The target is a bacterial carrier domain-containing protein, and the binder is a nanobody, a single antibody domain that reaches its target through three loops, CDR1 to CDR3. Carrier domains typically carry their cargo on a serine at the start of a helix, and here S59 sits in such a motif.

The site poses a mixed chemical problem. Target residues L60, V62, L63 and V66 offer a greasy helical surface, with L82 and the loop residues T76, V77, P78 and P79 beside it. Around this lie acidic residues, E64, E70 and D71, and the small polar S59. A binder has to cover the grease without stranding its own polar groups. Structures and binding outcomes alike are computed here by a structure prediction model; no assay has measured any of them.

Residues are numbered sequentially along each chain, not by an antibody scheme.

Target sequence: MGHAGRVRATFLDLVQTSDAAPPPDPFVRDIVDILRRVSRLPIEPTLDSELLADLGFDSLQVLELVGEIEDHFKITVPPNDLARVRTVAQVAAEVRALVATPERRA

Starting nanobody: QVQLVESGGGPVEAGGSLRLSCAASGRTDNLQVMAWFRQAPGKEREFLSVLVLVFNDTSIADSVKGRFTMSRDPAKITVYLQMNGLKPEDTAVYYCAAHSGYKFKDPDDLSEYDDWGQGTQVTVSS

Co-folded model of the target and the binder:
């Protein structure tokens, strides 16, 4: 149920209706599961959540996250990509691109 | 293989300062983490500090917080350990360590590091 600050009409008040937001693709769902494991604190990630600013990750947790992502998706993440992603959606987009690139599969 | 070369050690009087350097070379394209450790005579290797290179972000062990600071050269893969207020118990061989790749979790776990320098001796006289 969304609320405050990034208010969306409640996707379920009527109703689960709706275009209440199921994850838009399987990469987002898996990445959210990994985020919850790495965080070690209760978090509720959304697509717009920023890893550092919203979810409270530090630099070591980002490395751990990337390692878990590499293992789960069987990919190799280039170091330069780390500096460019901030949100869950951006992480998911990067993972999707790497999975689709044969030379980046591990 | 990443090659690590420490320098800057030597004798110093108590209360003094030293700056250690560690230069990384070789296959550094996947190098993600550099760290400082020390080993005093008869003791286990002790974690001092870690730097995550891509974020230029550091952590320092509580035992030396306020006295030791880790940093890096912005132009090259060289890290520093600035040591102030040195005490005789700081006498040790100081080691630089490196981790390549992302699977990194516990900075104080020696097995996390793939490459180690030869060490540089710091001797603090009373």

In the starting model, CDR2 lays V52, V54 and F55 on the target's S59, L60, V62, L63 and L82, while D57 hydrogen-bonds to S59. In CDR3, Y102 packs across L63, V66, E70, V77 and L82 and hydrogen-bonds to the backbone of V77 and P78. K103 and K105 form salt bridges with D71 and E64, and F104 and P107 rest on L60. This design is the first incumbent.

The first variant is D57Y/F104L. In the incumbent, D57 hydrogen-bonds to target S59 and F104 packs on L60. Computed binding goes down, and the incumbent stays. Y57 now lies against D58 and S59 without the hydrogen bond, and L104 makes only slight contact with L60. Lost polar and greasy contacts may both contribute, but the pair cannot be separated.

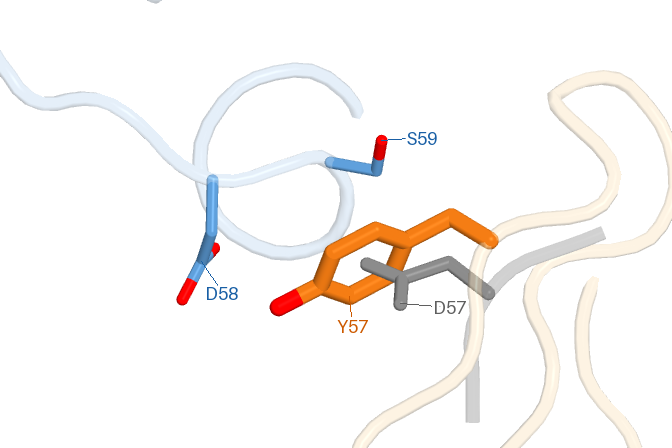
Close-up of D57Y, with the old side chain in gray, the new one in orange and target residues D58 and S59 in blue. The close-ups each come from a single predicted structure, whose polar contacts are dashed; the text follows the consensus of the predictions, so the two can differ.

The next variant is N30Y, in CDR1. N30 only grazes target P79. The calculation puts this variant level with the incumbent, which is kept. Y30 does pack on T76 and P79, so the aromatic ring finds a surface; the contacts do not explain why that brings no predicted gain.

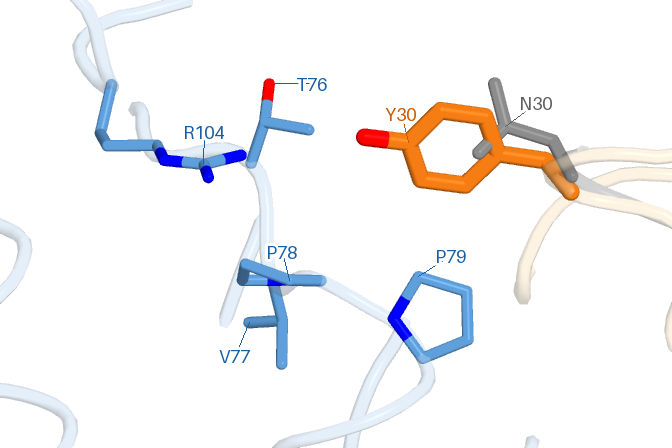
Close-up of N30Y beside target residues T76, V77, P78, P79 and R104.

D29M/K105Y changes CDR1 and CDR3 together. D29 touches P79 lightly; K105 packs on E64 and forms a salt bridge with it, but also sits near the like-charged target R40. Predicted binding is essentially unchanged, and the incumbent remains. M29 still touches P79 lightly, and Y105 still packs on E64. Losing the salt bridge may be offset by removing the repulsion from R40.

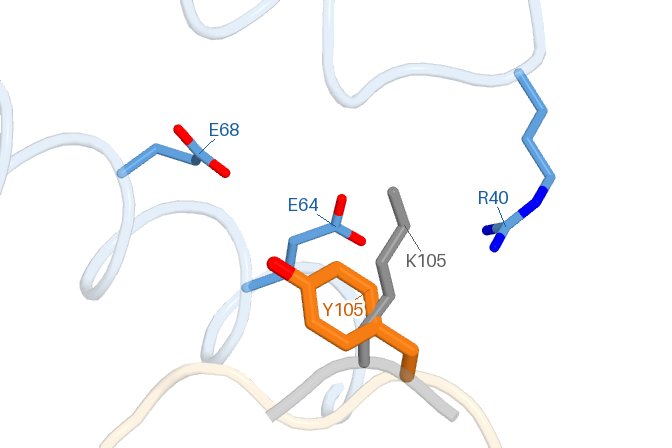
Close-up of K105Y with target residues R40, E64 and E68.

P107M replaces a CDR3 proline that packs on target L60. The variant ranks about equal to the incumbent, so nothing is carried forward. M107 packs on L60 as well, which probably accounts for the tie: one nonpolar side chain stands in for another.

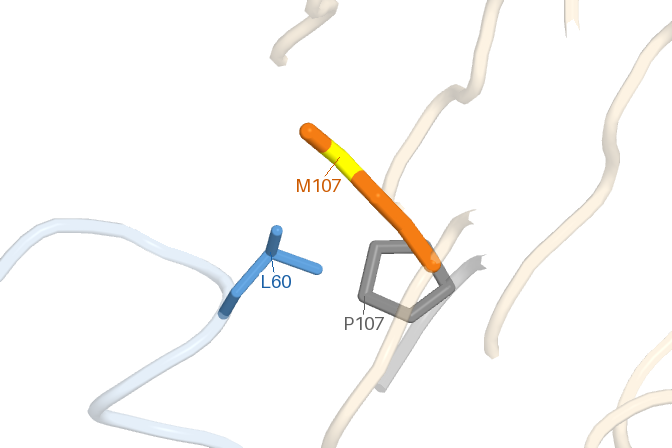
Close-up of P107M at target residue L60.

N30D returns to the CDR1 position that grazes P79, this time with a negative charge. Computed binding holds steady, and the incumbent is retained. D30 has no lasting contact with the target. Since N30 contributed so little contact, there was probably little to lose.

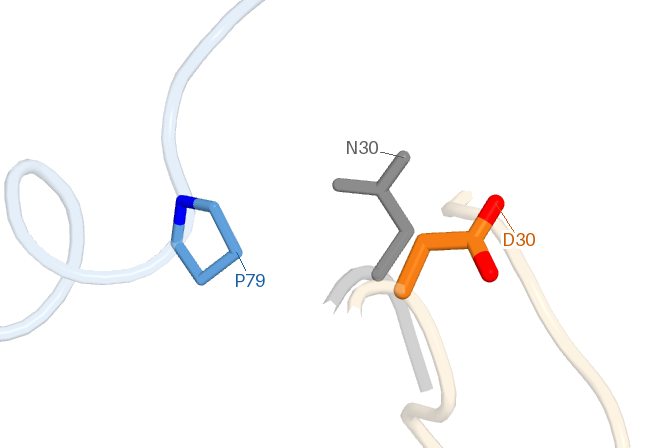
Close-up of N30D near target residue P79.

D29V/D57T pairs a CDR1 replacement with one in CDR2. D29 has its faint contact with P79, and D57 both packs on and hydrogen-bonds to S59. The calculation sees no real difference, and the incumbent stands. V29 loses touch with the target, while T57 keeps the packing and the hydrogen bond to S59. Threonine is also polar, so it can plausibly fill the same role without a charge.

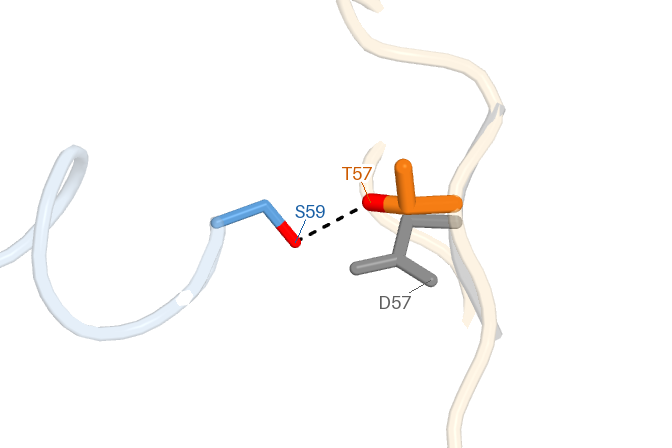
Close-up of D57T at target residue S59.

Q32L works at the CDR1 position facing the greasy patch, where Q32 has only light contact with target L63, P79 and L82. This replacement is favored by the calculation, and the variant becomes the new incumbent. L32 packs firmly on L63 and P79. The likely reason is polarity: a nonpolar side chain suits these neighbors better than an amide does.

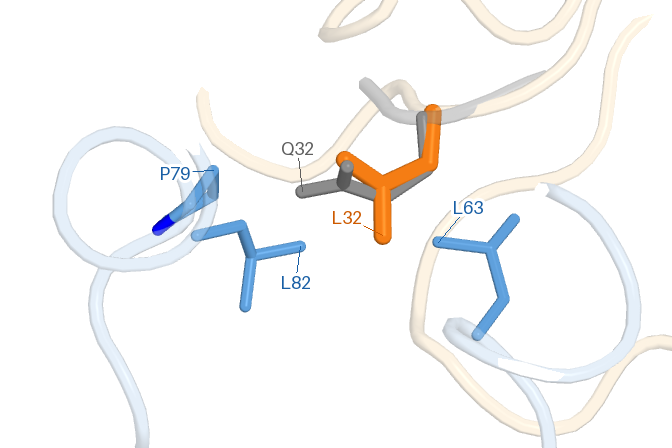
Close-up of Q32L with target residues L63, P79 and L82.

K103N, made on the L32 design, removes the CDR3 lysine that forms a salt bridge with target D71. Predicted binding barely moves, and the incumbent is kept. N103 makes only slight contact with G67 and D71. The salt bridge therefore seems to add little to the computed result, perhaps because charged groups at a surface already interact well with water.

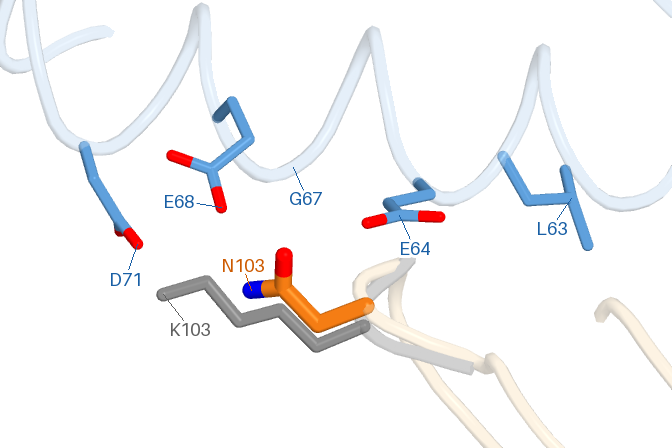
Close-up of K103N with target residues L63, E64, G67, E68 and D71.

D29Q/L32P puts proline where L32 packs on L63 and P79, and swaps D29, which again only brushes P79. The variant ranks lower than the incumbent, which remains in place. P32 keeps L63 but loses P79, Q29 touches P79 no better than D29 did, and F55 in CDR2 gives up its packing on L82. Proline's smaller, more rigid side chain may cover the patch less well, though two replacements were made here.

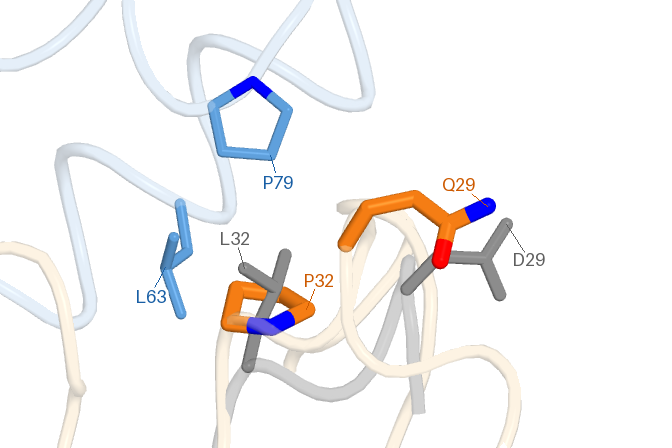
Close-up of L32P and D29Q with target residues L63 and P79.

F55M/Y102F alters two large contact residues. F55 packs on S59, V62 and L82; Y102 covers L63, V66, G67, E70, V77 and L82 and hydrogen-bonds to the backbone of V77. Computed binding comes out even, and the incumbent stays. M55 trades L82 for L52. F102 loses the hydrogen bond and G67 but adds P79. The retained nonpolar packing may compensate for the lost polar contact, though the pair could also hide opposing effects.

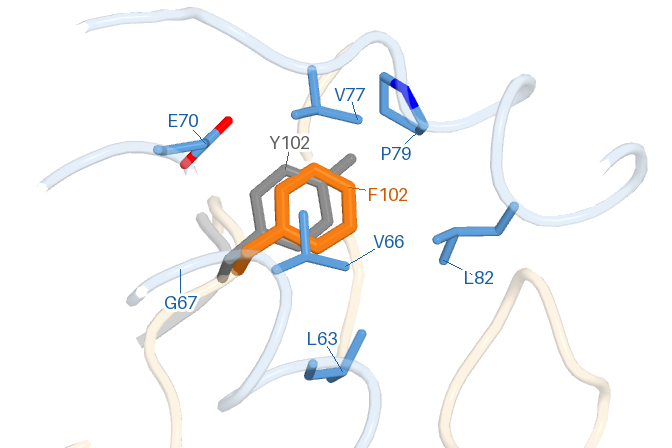
Close-up of Y102F with target residues L63, V66, G67, E70, V77, P79 and L82.

K103W swaps the lysine that pairs with D71 for a large aromatic residue. The calculation again shows no meaningful change, and the incumbent holds. W103 packs on G67, E68 and D71, a broader contact than the salt bridge it replaces. Its neighbors are largely acidic, however, and offer a nonpolar ring little grease to bury against.

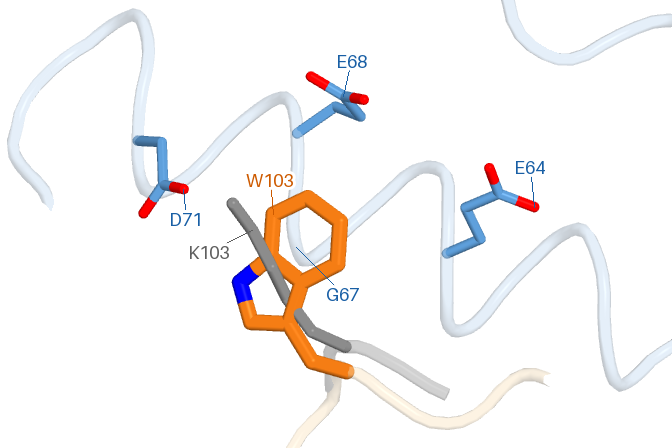
Close-up of K103W with target residues E64, G67, E68 and D71.

N30F/F55Y moves aromatic character into CDR1 and adds a hydroxyl in CDR2. In the incumbent, N30 has no steady target contact, and F55 packs on S59, V62 and L82. The variant ranks higher and is carried forward as the new incumbent. F30 packs on T76, P78 and P79, while Y55 keeps S59 and V62 but gives up L82. The new nonpolar contact at F30 is a plausible source of the gain, but neither replacement is tested alone.

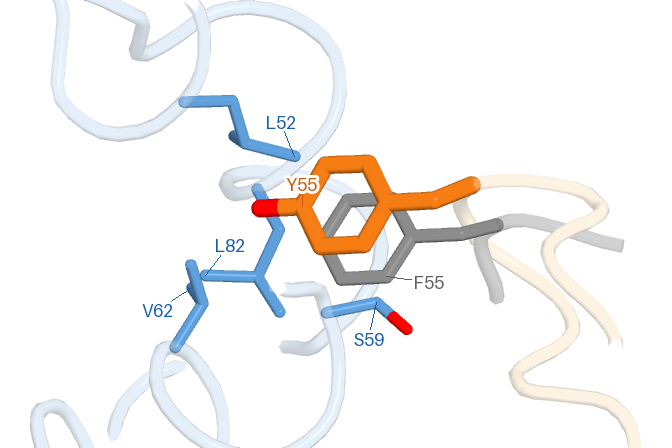
Close-up of F55Y with target residues L52, S59, V62 and L82.

K103Q is made on that improved design, where K103 still forms its salt bridge with D71. Predicted binding stays where it was, and so does the incumbent. Q103 touches G67 and D71 only slightly. As with asparagine, an uncharged polar side chain appears to be tolerated at this acidic edge.

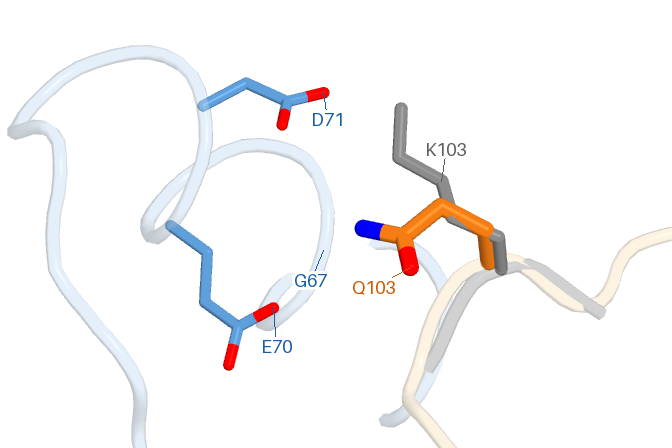
Close-up of K103Q with target residues G67, E70 and D71.

L32P now stands alone, with D29 left as it is. L32 packs on L63 and P79. Computed binding falls by a large margin, and the incumbent is retained. P32 still packs on L63 but no longer on P79. One lost contact seems small for so large a drop; proline also restricts the backbone, which may disturb the loop.

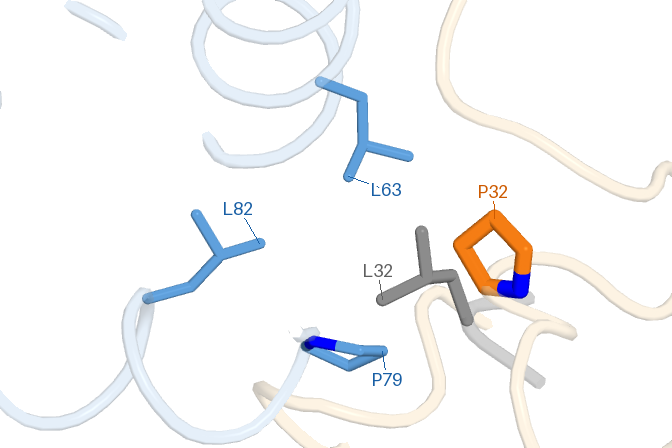
Close-up of L32P with target residues L63, P79 and L82.

V52Y enlarges a CDR2 side chain that packs on S59, L60 and L63. The replacement is favored by the calculation, and the variant becomes the incumbent. Y52 packs on the same three residues. Elsewhere, F104 gains packing on L63, while Y55 and D57 lose packing on S59 and P107 loses L60. A larger aromatic surface over the helix is the likely benefit, since the contact list itself shows both gains and losses.

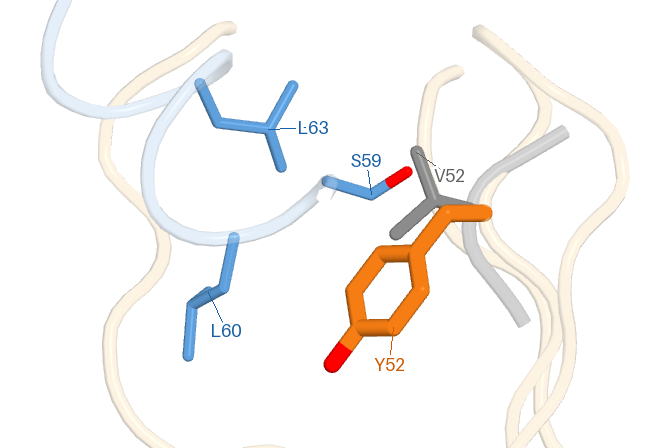
Close-up of V52Y with target residues S59, L60 and L63.

F104H tests the CDR3 phenylalanine, which in this incumbent packs on both L60 and L63. The calculation disfavors it, and the incumbent remains. H104 has only a light touch on L60 and none on L63. Histidine is aromatic too, but its polar ring is probably a poorer match for two leucines.

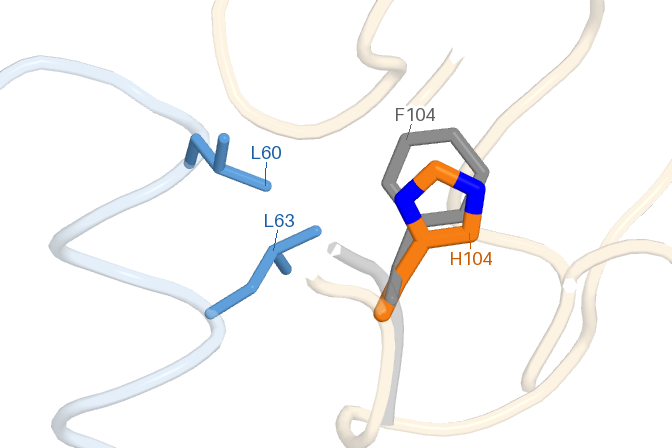
Close-up of F104H with target residues L60 and L63.

Y52P replaces the CDR2 tyrosine that packs on S59, L60 and L63. The variant ranks far lower, leaving the incumbent unchanged. P52 keeps S59 and L60 but loses L63, as does F104, although Y55 regains packing on S59. The loss of the large aromatic side chain is a reasonable explanation, at least in part.

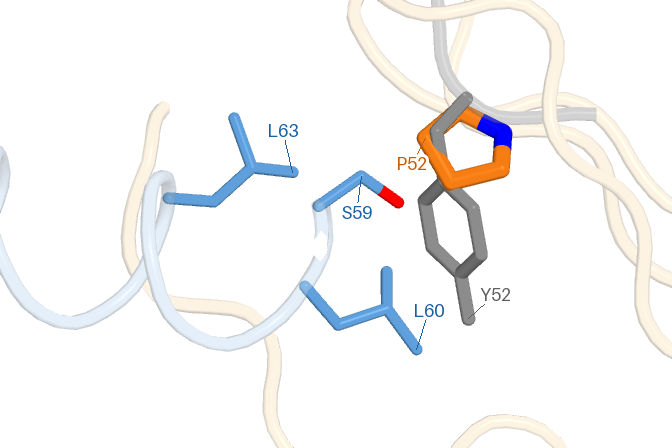
Close-up of Y52P with target residues S59, L60 and L63.

D57L/K103R combines a greasy replacement in CDR2 with a like-charged one in CDR3. D57 hydrogen-bonds to S59, and K103 forms a salt bridge with D71. Computed binding goes down, and the incumbent stays. L57 only skims L52 and S59, whereas R103 packs on G67, hydrogen-bonds to its backbone and forms salt bridges with E68 and D71. The lost hydrogen bond at S59 is the likelier cause, though the pair leaves this unproven.

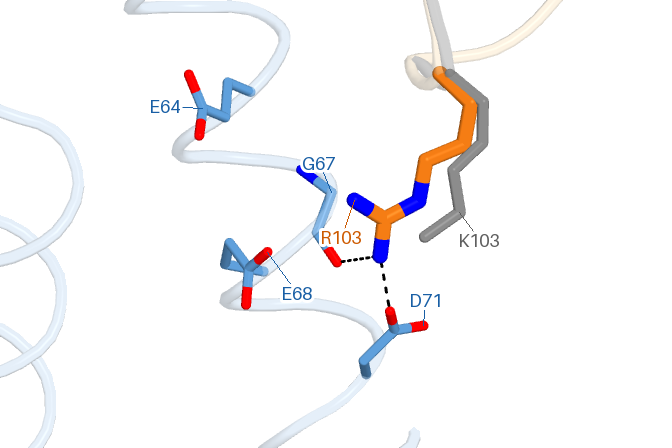
Close-up of K103R with target residues E64, G67, E68 and D71.

The overall best is therefore the design with N30F, Q32L, V52Y and F55Y, predicted to bind far better than the starting nanobody.

Final nanobody: QVQLVESGGGPVEAGGSLRLSCAASGRTDFLLVMAWFRQAPGKEREFLSVLYLVYNDTSIADSVKGRFTMSRDPAKITVYLQMNGLKPEDTAVYYCAAHSGYKFKDPDDLSEYDDWGQGTQVTVSS

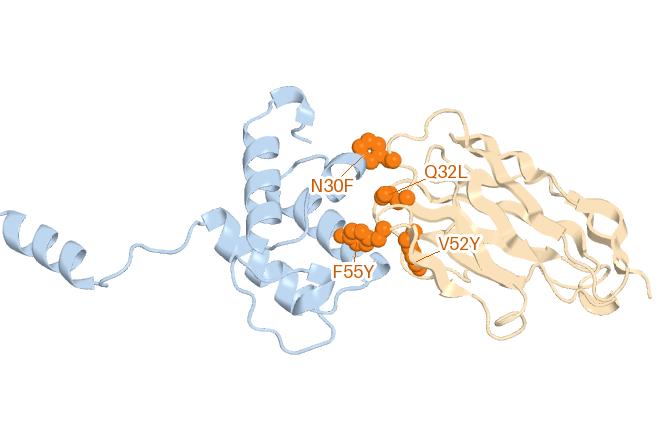
The whole final complex, with the target in pale blue, the binder in pale orange and the side chains that differ from the start as orange spheres.

What this target wants from a binder, according to the predictions, is a nonpolar and aromatic surface with a few well-placed polar groups. Binder position 32 favors leucine against L63 and P79; glutamine ranks lower, and proline is best avoided. Position 52 favors tyrosine over valine across S59, L60 and L63, with proline strongly disfavored. Position 104 favors phenylalanine against L60 and L63. Histidine ranks lower there, and leucine appears only in a losing pair.

At position 30, phenylalanine reaches T76, P78 and P79 in a winning pair, but tyrosine alone brought no gain on the starting design, so the benefit of an aromatic residue there is provisional. Tyrosine at 55 shares that uncertainty. Position 57 seems to want a small polar side chain that can hydrogen-bond to S59: aspartate and threonine keep that bond, while tyrosine and leucine lose it, each in a pair that ranks lower.

The acidic edge is more forgiving. At position 103, asparagine, glutamine and tryptophan all match lysine, so a salt bridge to D71 looks optional. Y102 covers much of the greasy patch, and its one replacement, phenylalanine, was neutral only as part of a pair. V54, which packs on L82, was never varied, so its importance remains open. The predictions favor improving nonpolar contact over the helix and the neighboring loop before adding charge at the rim.